A binder to this bacterial LuxR-family two-component regulator faces a site of mixed chemistry. A largely nonpolar helical face lies beside loops rich in charged side chains and backbone hydrogen-bonding groups. One small protein has to cover the first while satisfying the second.

Target sequence: MIRVLLVEDQEIVRRGLKTLLEIKPDLQVVGEASNGQQAIDAVRSLYAQSDPPDIVLMDIRMPVMDGVTATQQMCQEFTNIKVLVLTTFDDANYVSEALRFGAKGYLLKDTPAEELAEAIRSVHKGYTQFGPGIIEKIAPTTPSPAPTPSPEEPPPGFTELTQRERQVLRQIAAGASNREIAQTLFLSEGTVRNHISRILTRLDLRDRTQAAIIANAFLSWLKE

Starting binder, 64 residues: PEKISEEEFWRALQRHMRFFDEHRDYRRGIRPDERFEGMTVEEYAASVREMGREMADLKARLLQ

Structure prediction before any mutation:
């Protein structure tokens, strides 16, 4: 019996998903939550009863606390829980974040019903599961077998970063907040935001998470 | 009413999931009059009620 915590903010959708899962003899919905904070609270409560879920089926885009933040906190606090993300196709930027923060699978909401159940079973067994179409969103032209890109050739503009921009990017790679970066480098938070904006522009990146990924892949270049 | 398959139930649910994703501001309680390019508040509420009735019917037919 695989124990599932179902996290979805829309009641009609959540009830439908529960119905779909519970017609499977090997799946049981043991809890429900409508946002990321409620999900964390539900997991803590189940753990306190010595009855934790095996799998958290997590919607990424929710009010109050989004599913990426909830995934990060949940995986940090509860090492035996496996998070399987369920989301729309336009969440490609969230795919990398969720996987970086410990999600064990990522499915689109248009996944066929049997594939949803099989993904839950596969993740429960310890596999990392991508639904159809997810790999194409994170793979460039051909599937890359390496978890990190080669450190020999950074993206264009990497060598053009100023010394201060490299210091900021190293802190982003370490997971520091803007407040933490400002404190460490003796800058205002406004100045930190300006440096991050310039880094994103120079490296042609869309967001901070992309910058963290690139920085971690090329940390040796940043230490110069 | 005729029994339905798991896949038929799932496809109906997927249509509803897409509706809520496309109308995300209404889900968050943002006032819809600030977004006049789509549904009125009453049209959205009517759609949600209709979807609720449909899903209740489909659940009963799935579990026959």
């Amino acid at each position: 019996m695989i124990r599932v915590l179902l996290v979805e903010d829309q009641e009609i959708v959540r009830r439908g998903l529960k119905t779909l899962l519970e017609i499977k003899p090997d799946l049981q919905v043991v809890g429900e939550a409508s946002n990321g904070q409620q999900a964390i609270d539900a997991v803590r409560s189940l753990y306190a009863q010595s009855d934790p879920p095996d799998i958290v089926l997590m919607d990424i885009r929710m009010p109050v606390m989004d599913g990426v933040t909830a995934t990060q906190q949940m995986c940090q606090e509860f090492t035996n829980i496996k998070v399987l993300v369920l989301t729309t196709f336009d969440d490609a930027n969230y795919v990398s974040e969720a996987l970086r923060f410990g999600a064990k699978g990522y499915l689109l909401k248009d996944t066929p019903a049997e594939e949803l159940a099989e993904a839950i079973r596969s993740v429960h067994k310890g596999y990392t599961q991508f639904g159809p179409g997810i790999i194409e969103k994170i793979a460039p032209t051909t599937p890359s077998p390496a978890p990190t890109p080669s450190p020999e050739e950074p993206p264009p503009g990497f060598t053009e970063l100023t010394q201060r921009e490299r210091q900021v990017l190293r802190q982003i790679a370490a997971g520091a907040s803007n407040r933490e970066i400002a404190q460490t480098l003796f800058l205002s938070e406004g100045t930190v935001r300006n440096h991050i904006s310039r880094i994103l522009t120079r490296l042609d990146l869309r967001d901070r998470t992309q910058a963290a990924i690139i920085a971690n892949a090329f940390l040796s270049w940043l230490k110069e | 009413p005729e029994k339905i398959s798991e896949e038929e139930f799932w496809r109906a649910l997927q249509r509803h999931m897409r509706f809520f994703d496309e109308h995300r501001d209404y889900r968050r309680g943002i006032r819809p009059d600030e977004r006049f390019e789509g549904m009125t508040v009453e049209e959205y509420a009517a759609s949600v009620r209709e979807m609720g009735r449909e899903m209740a019917d489909l659940k009963a037919r799935l579990l026959q």

The binder's first helix made most of the contacts, and its second helix touched the edge of the site. All structures and effects described here came from computation, and none was measured experimentally.

## Variant 1: positions 9 and 13

The binder's phenylalanine 9 was changed to isoleucine and leucine 13 to methionine. Phe9 had lain against target Gly16, Thr19 and Leu20, and Leu13 against target Val13, Gly16 and Leu17. The result was a large predicted loss, and the starting design remained the parent. The variant could not be placed reliably on the target, so its contacts were unknown. Both replacements were nonpolar, which suggested that shape mattered here too.

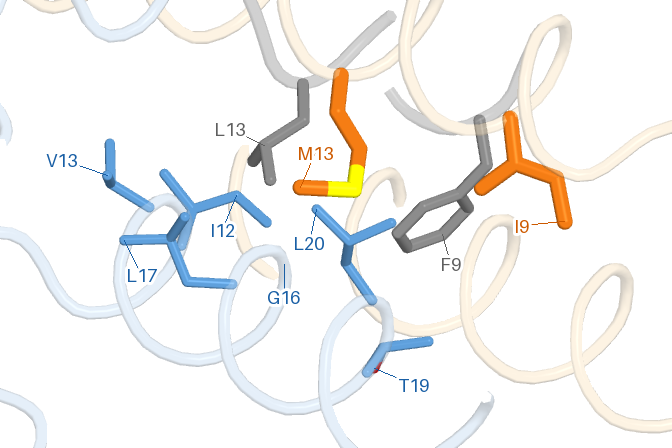
Phenylalanine 9 to isoleucine and leucine 13 to methionine near target Gly16, Leu17 and Leu20, with old side chains gray, new ones orange and target residues blue. The close-ups each come from a single predicted structure, whose polar contacts are dashed; some don't hold up in repeat predictions, and the text doesn't count them.

## Variant 2: positions 14 and 59

The replacements were glutamine 14 to threonine and lysine 59 to glutamate. Gln14 had hydrogen-bonded to the target backbone at Lys109, Asp110 and Thr111, while Lys59 rested on target Thr19. The modelled interaction was essentially unchanged, and the parent was kept. In a shifted pose, the shorter Thr14 only grazed the loop, but Glu59 formed a salt bridge with target Arg15 and a hydrogen bond to Thr19. Losses and gains may have cancelled.

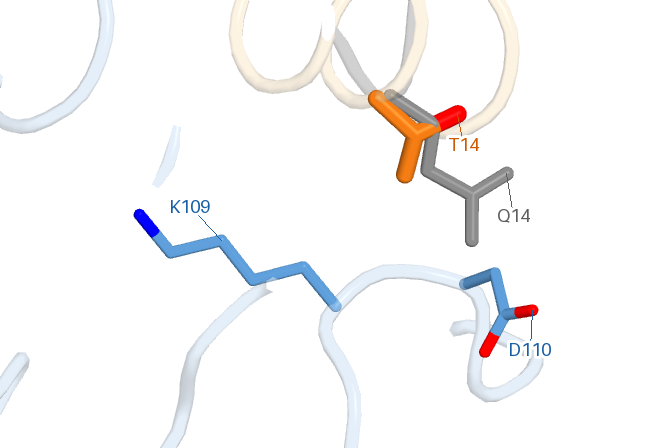
Glutamine 14 to threonine beside target Lys109 and Asp110, with the old binder superimposed on the new pose.

## Variant 3: positions 9 and 28

Here phenylalanine 9 went to tyrosine and arginine 28 to glutamate. The ring had covered target Gly16, Thr19 and Leu20, and the arginine had touched target Pro63. This variant was a better predicted binder and became the parent. Tyr9 covered the same residues, and Glu28 found no lasting partner. The contacts did not explain the gain, although reversing a positive charge in the region of target Arg61 may have helped.

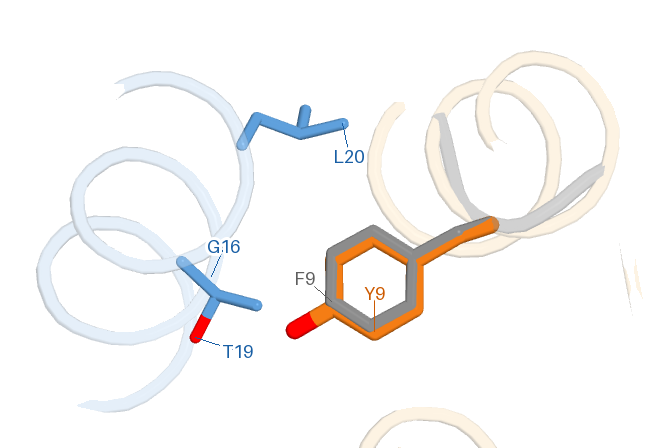
Phenylalanine 9 to tyrosine over target Gly16, Thr19 and Leu20, with the old binder superimposed on the new pose.

## Variant 4: positions 13 and 20

Leucine 13 to isoleucine was paired with phenylalanine 20 to tyrosine. In the parent, Leu13 met target Gly16 and Leu17, and Phe20 met target Gln10, Ile12 and Val13. The pair was computed to be unfavorable and was dropped. Ile13 kept its neighbors, but the binder moved and Tyr20 lost target Ile12. Either the earlier branching of isoleucine or the added hydroxyl could have disturbed the fit.

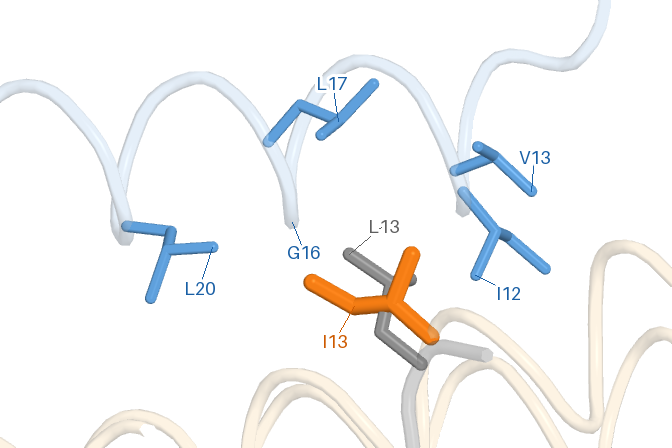
Leucine 13 to isoleucine among target Val13, Gly16, Leu17 and Leu20.

## Variant 5: positions 16, 21 and 33

This variant changed histidine 16 to proline, aspartate 21 to serine and aspartate 33 to asparagine. Only Asp21 had held the target consistently, through packing and a hydrogen bond at Thr88. Predicted binding stayed about level, leaving the parent in place. Pro16 reached target Ile12, whereas Ser21 scarcely met Thr88, and the shifted binder gave up some hydrogen bonds to the target backbone. New nonpolar contact perhaps offset the polar losses.

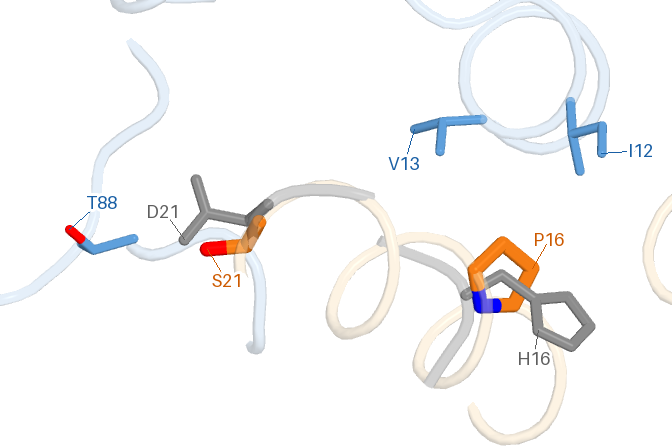
Aspartate 21 to serine and histidine 16 to proline, with target Thr88, Ile12 and Val13.

## Variant 6: positions 13 and 63

The binder's leucine 13, on target Gly16 and Leu17, went to valine. Its leucine 63, which had only brushed target Ile23, went to isoleucine. The modelled interaction got weaker, and neither replacement was retained. Val13 touched Gly16 alone, Ile63 had no regular contact, and the binder's Phe20 slipped off target Ile12. Valine was probably too short to fill the space that leucine had occupied.

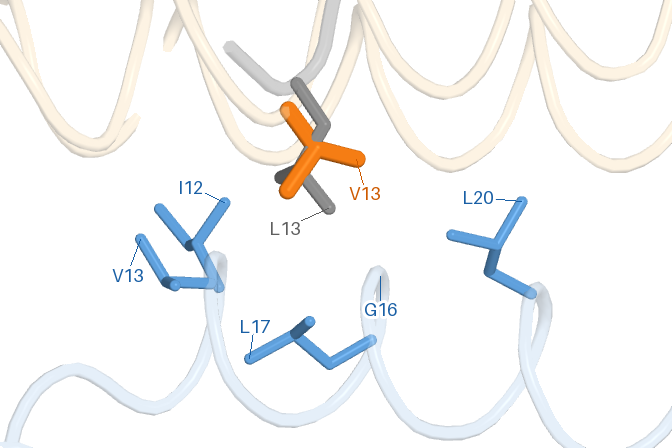
Leucine 13 to valine near target Gly16, Leu17 and Leu20.

## Variant 7: positions 16, 33 and 41

Histidine 16 to proline and aspartate 33 to asparagine returned, now with valine 41 to glutamate in the second helix. None of the old residues had a persistent target contact. The combination gave a predicted gain and became the parent.

Pro16 lay against target Ile12, while Asn33 and Glu41 stayed clear of the target. In the altered pose, the binder's Met17 reached target Leu17, and its Arg24 replaced Arg27 as the partner of target Asp9. Binder Asp21, Asp25 and Glu28 all formed salt bridges with target Arg61. The contrast with variant 5 pointed to keeping Asp21, adding Glu41, or both.

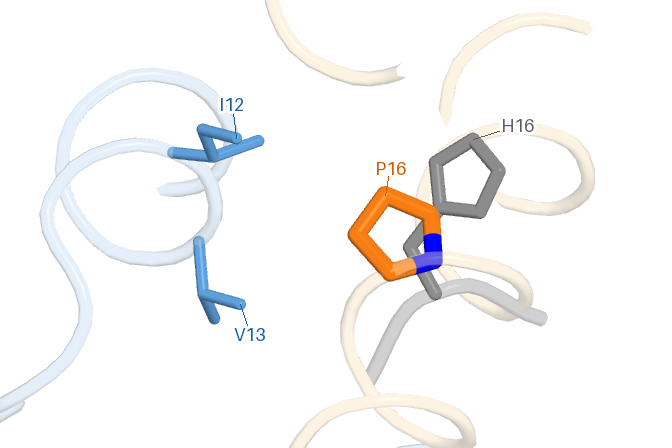
Histidine 16 to proline beside target Ile12 and Val13.

## Variant 8: positions 6 and 20

The replacements were glutamate 6 to arginine and phenylalanine 20 to methionine. Glu6 had touched target Ile23 and paired with Lys24, though close to the like-charged Glu114. Phe20 had spanned target Gln10, Ile12 and Val13. The variant was expected to be a weaker binder and was set aside. Arg6 paired with Glu114 but now faced Lys24, trading one repulsion for another. Met20 lost target Val13, and the binder's Leu13 and Met17 left target Leu17, so poorer packing was a plausible cause.

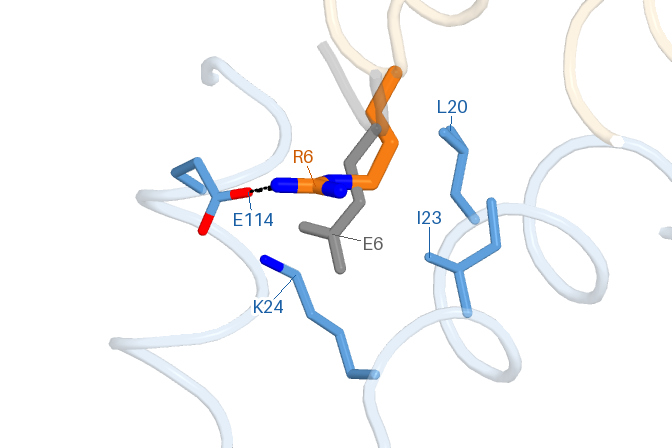
Glutamate 6 to arginine among target Leu20, Ile23, Lys24 and Glu114.

## Variant 9: positions 20 and 24

Phenylalanine 20, on the target's Gln10, Ile12 and Val13, was changed to asparagine, and arginine 24 to glutamine. Arg24 had formed a salt bridge with target Asp9 and, despite their shared charge, leaned on target Arg61 and hydrogen-bonded to its backbone. A much poorer predicted binder resulted, and the parent stood. Asn20 retained only Gln10, Gln24 hardly reached the target, and binder Asp21 and Glu28 parted from Arg61. Losing nonpolar cover and charge pairing together probably accounted for the decline.

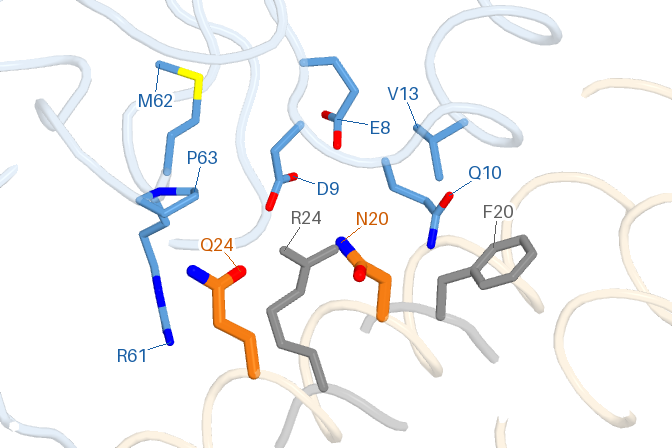
Arginine 24 to glutamine and phenylalanine 20 to asparagine, with target Asp9, Gln10, Val13 and Arg61.

## Variant 10: positions 21, 24 and 62

This variant combined aspartate 21 to histidine, arginine 24 to alanine and leucine 62 to glutamine. Asp21 had engaged target Arg61 and Thr88, Arg24 had linked target Asp9 and Arg61, and Leu62 had skimmed target Thr19 and Ile23. The set was computed to be strongly unfavorable and was discarded. His21 still hydrogen-bonded to Thr88, but both salt bridges from these positions were gone, and Gln62 lost touch with the target. The hydrogen bond apparently could not make up for the missing charges.

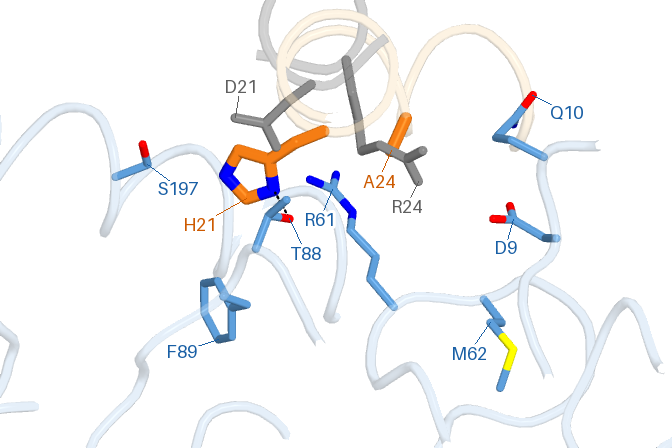
Aspartate 21 to histidine and arginine 24 to alanine near target Asp9, Arg61 and Thr88.

## Variant 11: positions 6 and 28

Glutamate 6 to arginine was tried again, with glutamate 28 to aspartate. The glutamates had paired with target Lys24 and Arg61, respectively. The outcome was a predicted loss, so the parent was unchanged. Arg6 again exchanged Lys24 for target Glu114 as its partner. Asp28 no longer bridged to Arg61 in the shifted pose, suggesting that reach mattered as well as charge.

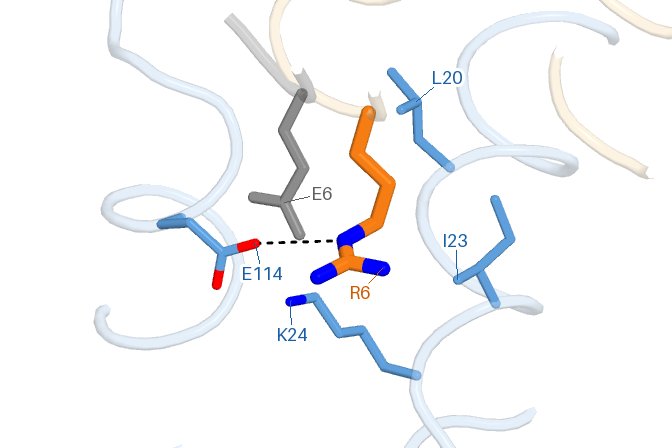
Glutamate 6 to arginine, shown with target Ile23, Lys24 and Glu114.

## Variant 12: positions 14 and 29

Glutamine 14, hydrogen-bonded to the backbone of target Lys109, went to arginine. Glycine 29, a loop residue with no stable target contact, went to proline. The modelled interaction weakened, and the variant was not kept. Arg14 bonded to the backbone of target Asp110 instead, and Pro29 made no lasting contact. Binder Asp25 and Glu28 both lost target Arg61, possibly because proline restricted the adjoining backbone.

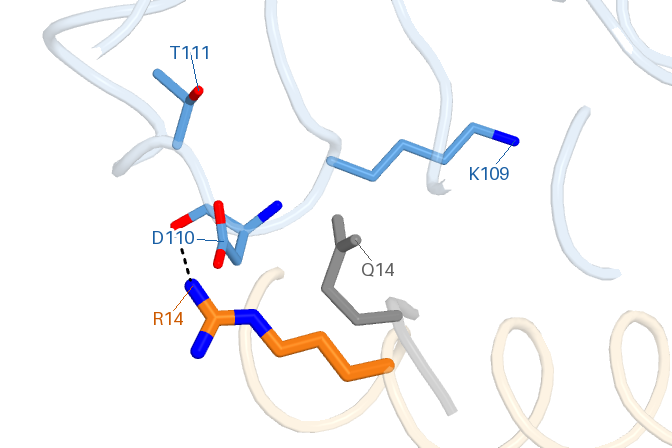
Glutamine 14 to arginine beside target Lys109, Asp110 and Thr111, with the old binder superimposed on the new pose.

## Variant 13: positions 6, 9 and 24

The replacements were glutamate 6 to methionine, tyrosine 9 to glutamine and arginine 24 to tyrosine. They removed the partners of target Lys24 and Asp9 and the ring over target Gly16, Thr19 and Leu20. This variant was expected to be a far weaker binder and was dropped. Met6 made broad contact from target Leu20 to Glu114, and Tyr24 settled on target Arg61 and Met62, but Gln9 kept only Leu20. The added packing seemingly did not compensate for the lost ring and charges.

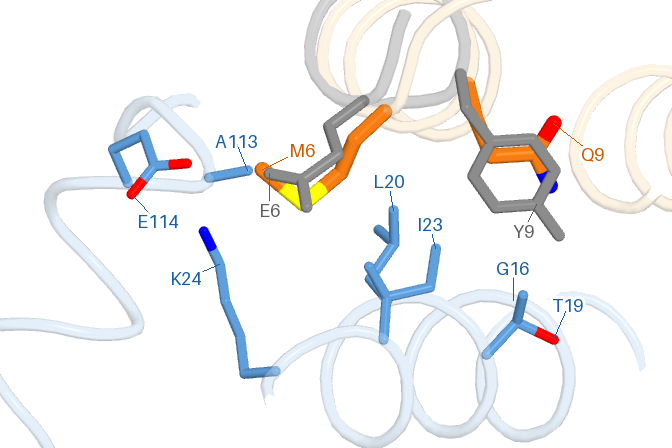
Glutamate 6 to methionine and tyrosine 9 to glutamine, with target Gly16, Thr19, Leu20, Ile23 and Lys24.

## Variant 14: positions 28 and 30

Glutamate 28 to glutamine accompanied isoleucine 30 to glutamate. Glu28 had paired with target Arg61, and Ile30, in the binder's loop, had rested against target Arg198. The change was computed to be unfavorable, and the parent was retained. Neither new residue held the target, and binder Asp25 also lost Arg61. An acid at position 30 thus appeared to be no substitute for the one at 28.

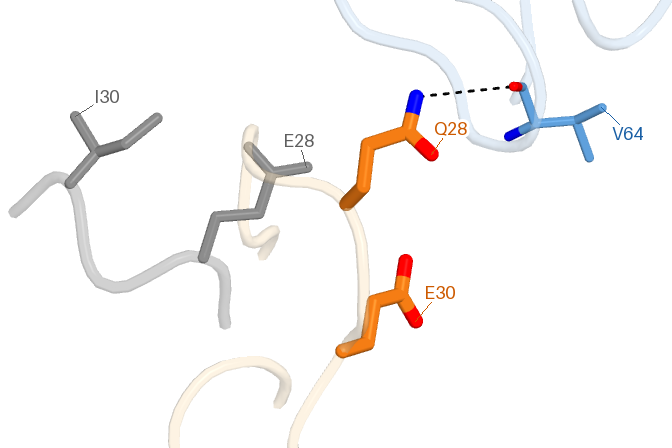
Isoleucine 30 to glutamate and glutamate 28 to glutamine near target Val64, with the old binder superimposed on the new pose.

## Variant 15: positions 9, 51 and 55

Tyrosine 9 went to threonine, methionine 51 to phenylalanine and methionine 55 to valine. Tyr9 had covered target Gly16, Thr19 and Leu20, while Met55 touched target Ile12 and Met51 just grazed it. The predicted loss was large, and the parent was kept. Phe51 and Val55 both met Ile12, but binder Pro16 lost it, and Thr9 reached only Leu20. Glycine leaves a helix surface open, and threonine was probably too small to cover that space.

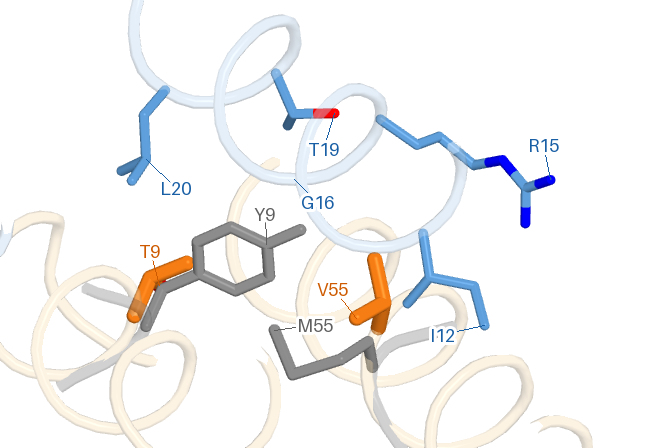
Tyrosine 9 to threonine and methionine 55 to valine, with target Ile12, Gly16, Thr19 and Leu20.

## What the site favored

The best design was variant 7, a much better predicted binder than the start, with a confidently modelled interface. It carried Tyr9, Pro16, Glu28, Asn33 and Glu41.

Final sequence: PEKISEEEYWRALQRPMRFFDEHRDYREGIRPNERFEGMTEEEYAASVREMGREMADLKARLLQ

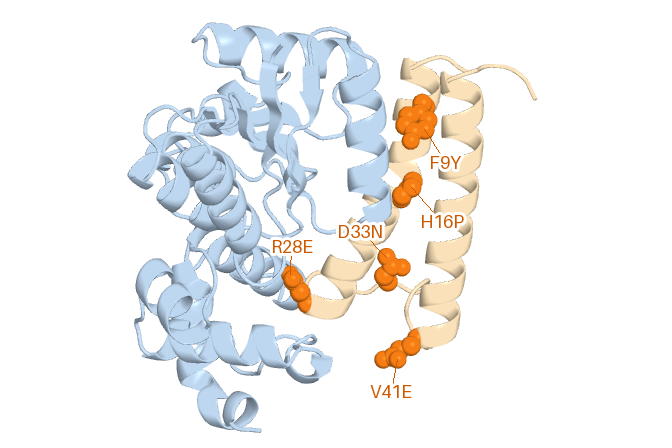
The final complex, with the target pale blue, the binder pale orange and side chains that differ from the start as orange spheres.

Replacements always came in groups, so preferences at single positions remained inferences. On the nonpolar face, the predictions favored an aromatic ring at binder position 9 over target Gly16, leucine at 13 against target Leu17, and phenylalanine at 20 on target Ile12 and Val13. Binder Pro16, Met17 and Met55 extended this cover. Binder Trp10, never varied, lay between the target's helix and its loop around Thr111, to whose backbone it hydrogen-bonded.

At the polar margins, the predictions favored arginine at binder position 24 for target Asp9, acids at 21, 25 and 28 around target Arg61, and glutamate at 6 for target Lys24. They argued against giving up the rings at 9 or 20, placing a beta-branched residue at 13, removing Arg24, reversing the charge at 6, or shortening or neutralizing Glu28.